Q: How does a nanobody grip a site where hydrophobic side chains on a helix and neighbouring strands lie among glutamines and lysines? The target is the cell division protein SepF from a Candidatus Aenigmatarchaeota archaeon: MGLLSDLFKGLKAEEDLMEVPEEGEERPRVNVRVEKLHDFVDVERISRLLKEGNIIFLKTAELQKKDLGEFQNSVQKLKRNCTQFGWDIVGLEEGYLILTPAFARIER

The starting nanobody is: QVQLVESGGGLVQPGGSLRLSCAASGFTIRDYLMAWFRQAPGKEREGVSWLVGFTGFTTYVDSVKDRFTISRHNANNTVYLQMNMLKPEDTAIYYCAAVFTVRNLKKPSDFDYWGQGTQVTVSS

The two are predicted to dock like this:
Amino acid sequence: MGLLSDLFKGLKAEEDLMEVPEEGEERPRVNVRVEKLHDFVDVERISRLLKEGNIIFLKTAELQKKDLGEFQNSVQKLKRNCTQFGWDIVGLEEGYLILTPAFARIER
Amino acid sequence: QVQLVESGGGLVQPGGSLRLSCAASGFTIRDYLMAWFRQAPGKEREGVSWLVGFTGFTTYVDSVKDRFTISRHNANNTVYLQMNMLKPEDTAIYYCAAVFTVRNLKKPSDFDYWGQGTQVTVSS
């Protein structure tokens, strides 16, 4: 706890602190991505984005209108992946989904 | 054990209304694609309406669009079909069905679970 004052005393110029910020800065940023589900193959892309730690707001209305069966199958695959990797998923009105990576939970 | 139980059928005059219910047990309707099919005498079973349990998205065949409304109540695990402006052509046995994954929405053999059906008769 006294380390902060010691750092300021012992360090040469605040420039040195600024020159190390990338390694010493743990500022995890969580991106919320707005994505569209075009077909079943997109499930892999959405899953990859979740593995990278993104929260996904997923537009699905066009796929539901175009091919409801492919949409149903895509949702089942997404839900299976969510179970496997500890992600969360909820359906909203008008065909939107929210998906969250393992560190986040959807309050219901 | 999975079960679908339809109710609410009956005899109605042309222009009348009926509301069908489909009570599901053994699975959660939110996880399934739910559907109503119907079969008129001497005809093949045909799809009428579909509801994606997870999103609430609905669709209909053209012949019932704007007259029929599919809906659900998740807490009661029940799907409904509100049928308005009924015509003699709507006379059929109405079946509730459910599928987890599906290849062809219009093909009855692609659905996993079926109720026993409820008769709707529209007398002219």

A: It has to cover the nonpolar surface without leaving buried polar groups unpartnered. All structures and outcomes here, whether gains, losses or ties, are computed rather than measured. Numbering is sequential along each chain, and every swap is in the binder.

Q: What does phenylalanine 57 to tyrosine do in CDR2?

A: It is predicted to be neutral. Either ring rests against target Gln64, Lys65 and Leu68, and the hydroxyl adds no hydrogen bond. The starting design remains the running best.

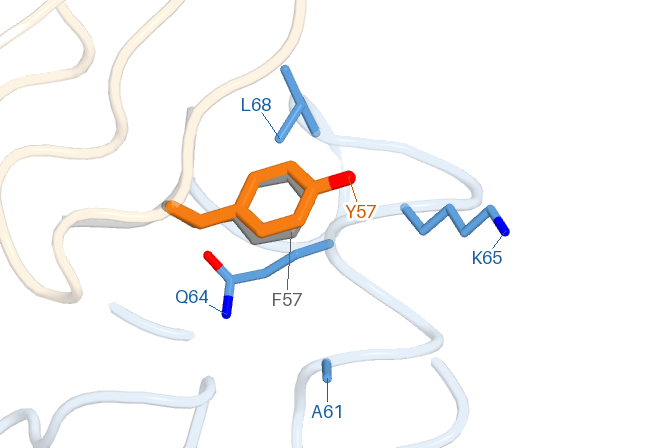
Phenylalanine 57 to tyrosine near target Gln64, Lys65 and Leu68, with the old side chain gray, the new one orange and target residues blue. In every panel, a dashed line is a polar contact in that particular model; the discussion ignores those that don't recur across predictions.

Q: And threonine 55 to glutamine, in the same loop?

A: It is predicted to be severely damaging. Thr55 hydrogen-bonds to target Gln64 and lies against Phe71, whereas the variant cannot be placed reliably. Glutamine may be too long for that spot.

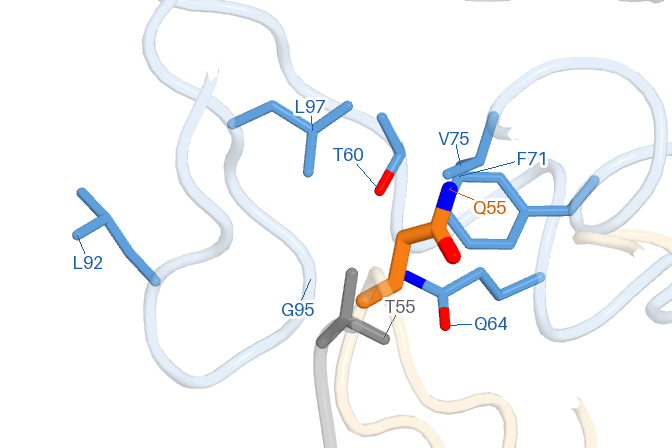
Threonine 55 to glutamine, overlaid on the earlier pose, near target Gln64 and Phe71.

Q: What about leucine 33 to histidine in CDR1?

A: It scores far below the running best. Leu33 nestles against target Leu68 and Gln72, and histidine gives no dependable complex. A polar ring probably makes a poor neighbour for the target's leucine.

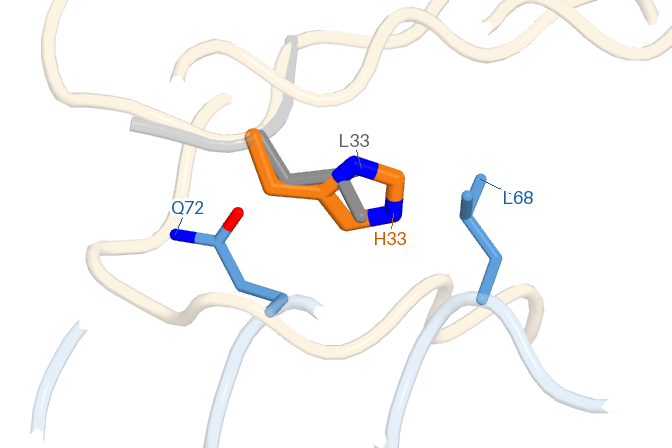
Leucine 33 to histidine, overlaid on the earlier pose, near target Leu68 and Gln72.

Q: How does glycine 53 to serine fare in CDR2?

A: It is predicted to be beneficial, and the running best now carries Ser53. Neither residue touches the target consistently, so contacts don't explain the gain. Serine may steady the loop by restricting its backbone.

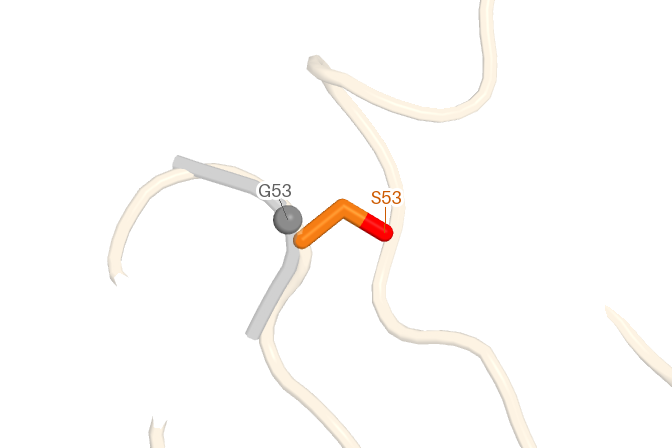
Glycine 53 to serine, with no target residue near enough to draw.

Q: And tyrosine 32 to lysine in CDR1?

A: The modelled interaction gets much weaker. Tyr32 only grazes target Gln72, yet with lysine the binding arrangement becomes uncertain. The ring may support the binder's own loops.

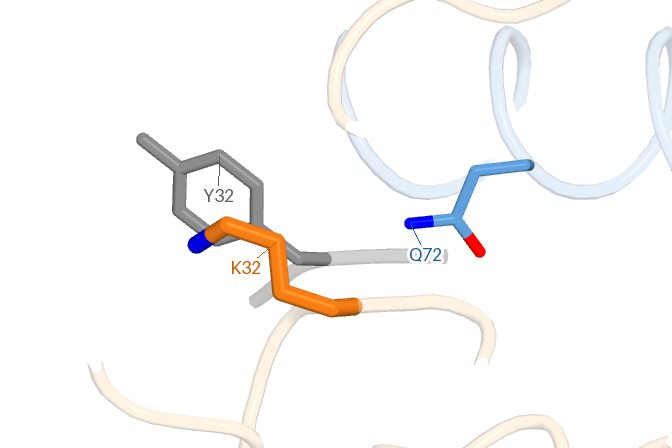
Tyrosine 32 to lysine beside target Gln72.

Q: What of phenylalanine 100 to lysine in CDR3?

A: It is computed to be unfavorable. Lysine keeps both the backbone hydrogen bond to target Gln72 and the contact with Gln76. However, binder Leu105 loses touch with target Gly69, suggesting a cost further along the loop.

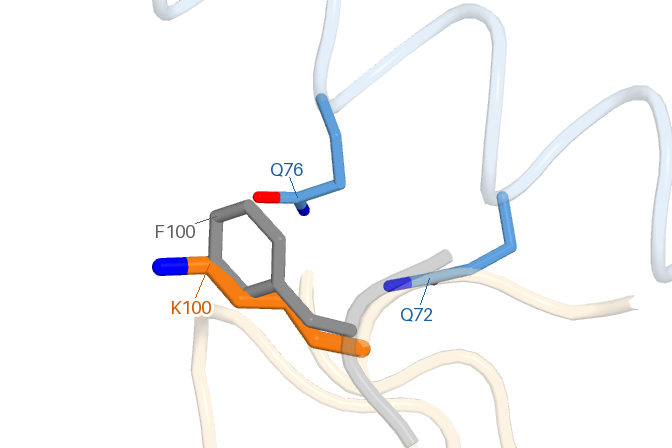
Phenylalanine 100 to lysine beside target Gln72 and Gln76.

Q: And phenylalanine 100 to proline?

A: This is predicted to be strongly deleterious, and no trustworthy pose emerges. Proline lacks an amide hydrogen and constrains the backbone, which could disrupt the bond to target Gln72.

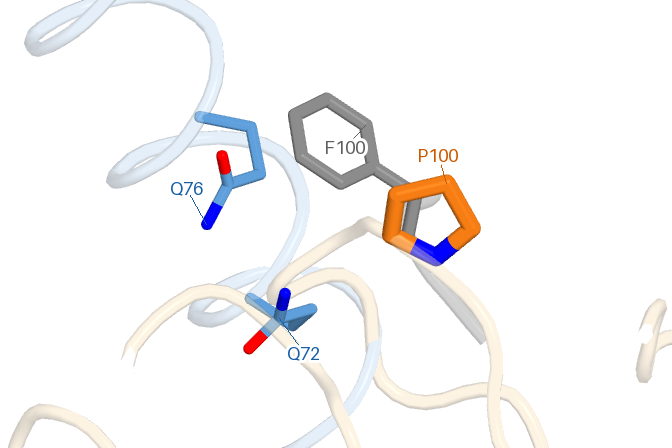
Phenylalanine 100 to proline, overlaid on the earlier pose, near target Gln72 and Gln76.

Q: What if aspartate 31 to histidine, tyrosine 32 to phenylalanine, phenylalanine 54 to leucine and phenylalanine 100 to tyrosine come together?

A: The variant scores far below the running best and has no reliable placement. It gives up Asp31's salt bridge to target Lys79 and the Phe54 ring that covers target Val75, Ile89, Val90, Gly91 and Leu97. Either loss could matter, but the swaps cannot be separated.

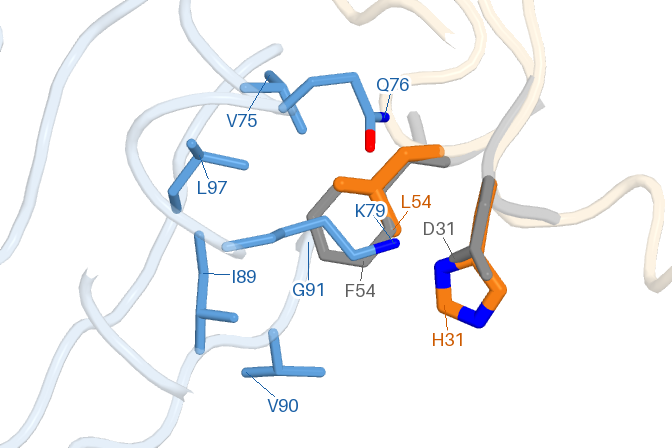
Phenylalanine 54 to leucine and aspartate 31 to histidine, overlaid on the earlier pose, near target Val75, Lys79, Ile89 and Leu97.

Q: How about tyrosine 32 to isoleucine, leucine 33 to methionine, phenylalanine 57 to tyrosine and valine 102 to glutamate?

A: The set is computed to be highly unfavorable, and its pose is uncertain. Val102 sits against target Gly69, with its backbone bonded to Asn73, and a charge may be hard to fit there. Tyr57 alone is tolerated in the starting design, so suspicion falls on the other swaps.

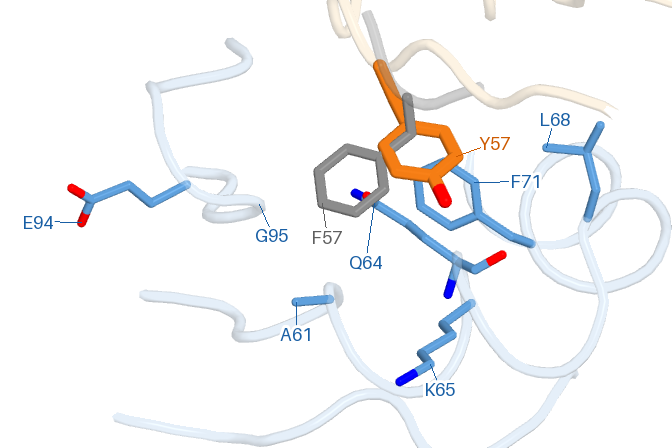
Phenylalanine 57 to tyrosine near target Ala61, Gln64, Lys65 and Gly95.

Q: And aspartate 31 to glutamine, valine 52 to alanine, threonine 55 to alanine and phenylalanine 57 to tyrosine?

A: The modelled interaction gets far weaker, with no convincing complex. The variant lacks both the charge that pairs with target Lys79 and the hydroxyl that can bond to target Gln64. No single swap can be blamed.

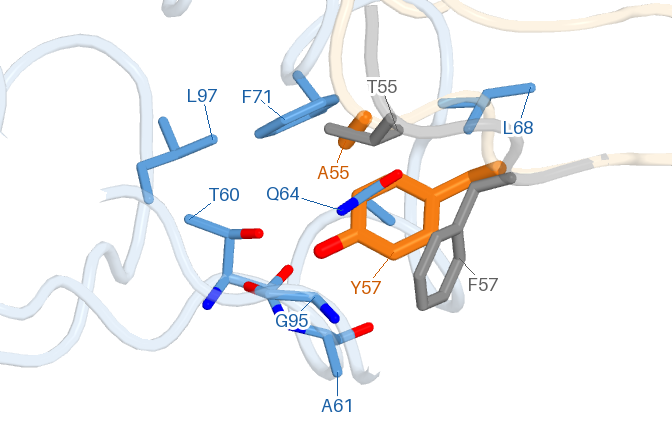
Phenylalanine 57 to tyrosine and threonine 55 to alanine, overlaid on the earlier pose, near target Gln64, Leu68 and Phe71.

Q: What does valine 52 to tyrosine do in CDR2?

A: It is predicted to be very damaging. Val52 tucks against target Leu68 and Phe71, while the tyrosine variant finds no clear pose. There is probably too little room for a ring.

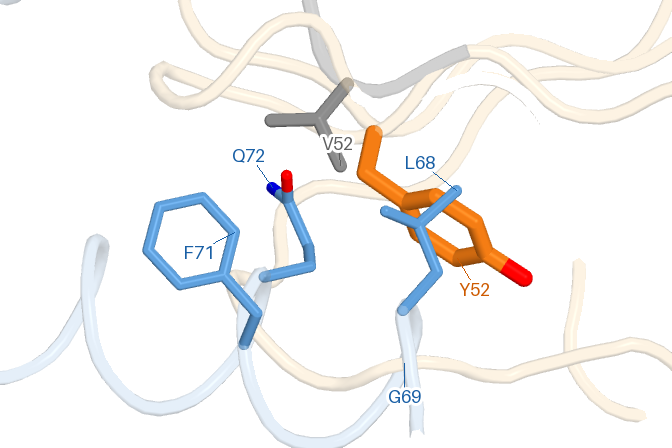
Valine 52 to tyrosine, overlaid on the earlier pose, near target Leu68 and Phe71.

Q: What about phenylalanine 54 to leucine, threonine 55 to glutamate, phenylalanine 100 to leucine and leucine 105 to threonine?

A: Together they score far below the running best. Leu54 no longer reaches target Val90 and Gly91, Glu55 loses the bond to target Gln64, and Leu100 merely brushes target Gln72 and Gln76. The binder shifts, and new contacts, including a hydrogen bond from Thr105 to the backbone of target Gly69, apparently fail to compensate.

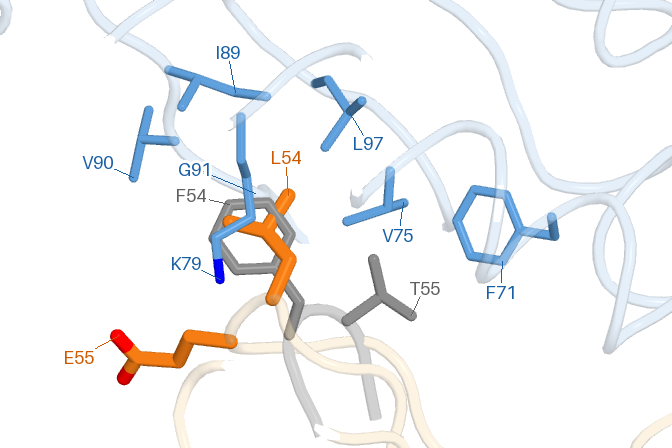
Phenylalanine 54 to leucine and threonine 55 to glutamate near target Phe71, Val75, Ile89 and Gly91.

Q: And aspartate 31 to asparagine alone?

A: It is predicted to be strongly deleterious. The backbone bonds to target Gln72 and Gln76 survive, but the salt bridge to Lys79 becomes an ordinary hydrogen bond. Since the side chains are so alike in shape, the charge seems to matter.

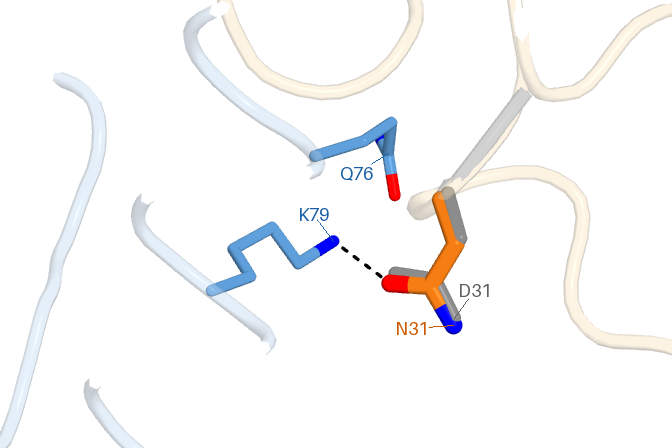
Aspartate 31 to asparagine beside target Gln76 and Lys79.

Q: How does valine 52 to threonine fare?

A: The modelled interaction gets much weaker, and the placement is unreliable. Threonine is about valine's size, so the likely problem is a hydroxyl facing the nonpolar target Leu68 and Phe71.

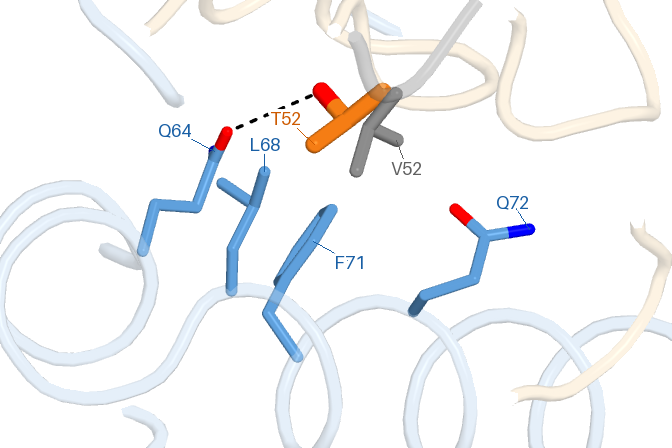
Valine 52 to threonine near target Leu68 and Phe71.

Q: What of valine 52 to alanine, phenylalanine 100 to lysine, leucine 105 to isoleucine and aspartate 110 to serine?

A: The combination is predicted to be advantageous and becomes the running best. Ala52 keeps target Phe71 but leaves Leu68, which Ile105 now touches instead of Gly69. Lys100 retains the old contacts, and position 110 has no steady ones before or after. Binder Ser53 gains hydrogen bonds to target Gln72 and Gln76, perhaps offsetting Asp31's lost salt bridge and Gln72 bond, and Leu33's lost contact with target Leu68. No swap earns individual credit, and Lys100 alone scores below its parent, so context appears to matter.

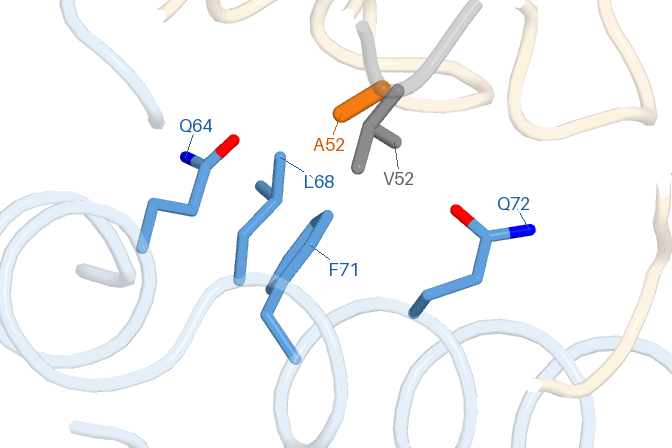
Valine 52 to alanine near target Leu68, Phe71 and Gln72.

Q: And valine 102 to leucine in CDR3?

A: It is computed to be unfavorable. The backbone bond to target Asn73 and the contact with Gln72 persist, but the one with Gly69 goes, even as binder Leu33 regains target Leu68. The shorter valine probably fits better against the helix at that glycine.

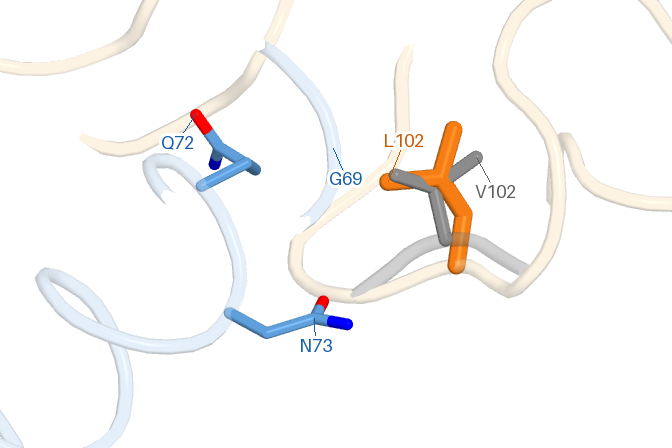
Valine 102 to leucine near target Gly69, Gln72 and Asn73.

Q: What does lysine 106 to serine do in that loop?

A: It scores above the running best and is kept. Neither residue has a lasting target contact, so the effect is probably indirect. Binder Asp31 recovers its links to target Lys79 and Gln72, and Leu33 meets target Leu68 again, while Ser53's hydrogen bonds disappear.

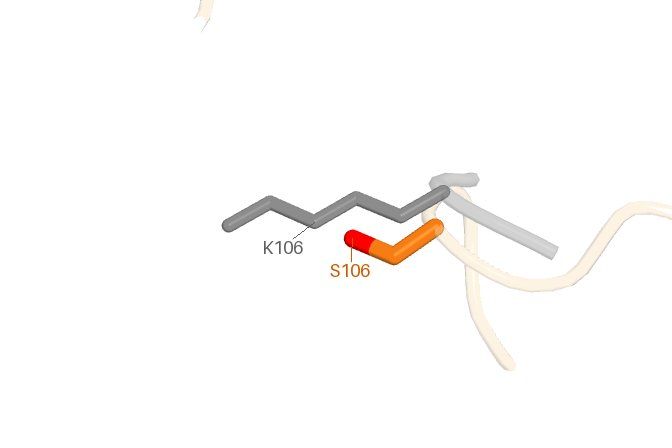
Lysine 106 to serine, with no target residue near enough to draw.

Q: Which design is best overall?

A: The one carrying Ala52, Ser53, Lys100, Ile105, Ser106 and Ser110. It scores far above the start, with a confidently predicted interface: QVQLVESGGGLVQPGGSLRLSCAASGFTIRDYLMAWFRQAPGKEREGVSWLASFTGFTTYVDSVKDRFTISRHNANNTVYLQMNMLKPEDTAIYYCAAVKTVRNISKPSSFDYWGQGTQVTVSS

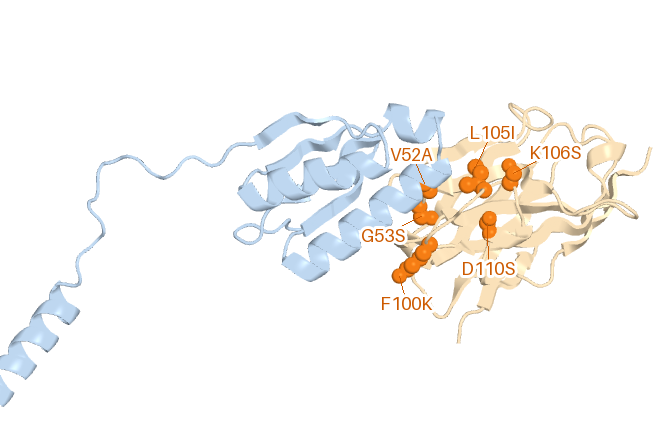
The final complex, with the target pale blue, the binder pale orange and side chains that differ from the start as orange spheres.

Q: So what does this target want from a binder?

A: The predictions favor nonpolar cover for its helix and strands: Leu33 on target Leu68, a small nonpolar residue at 52 against target Phe71, and compact Val102 at target Gly69. Phe54 spans target Val75 and the strands, though it is never swapped alone, and either phenylalanine or tyrosine at 57 suits target Gln64 and Lys65.

For polar contacts, they favor negatively charged Asp31 near target Lys79, short Thr55 bonded to target Gln64, and backbone bonds from positions 100 and 102 to target Gln72 and Asn73. Serines at 53 and 106 are predicted to help, apparently indirectly.

They disfavor bulk or polarity at 52, longer side chains at 55 and 102, asparagine at 31, lysine at 32, histidine at 33 and proline at 100.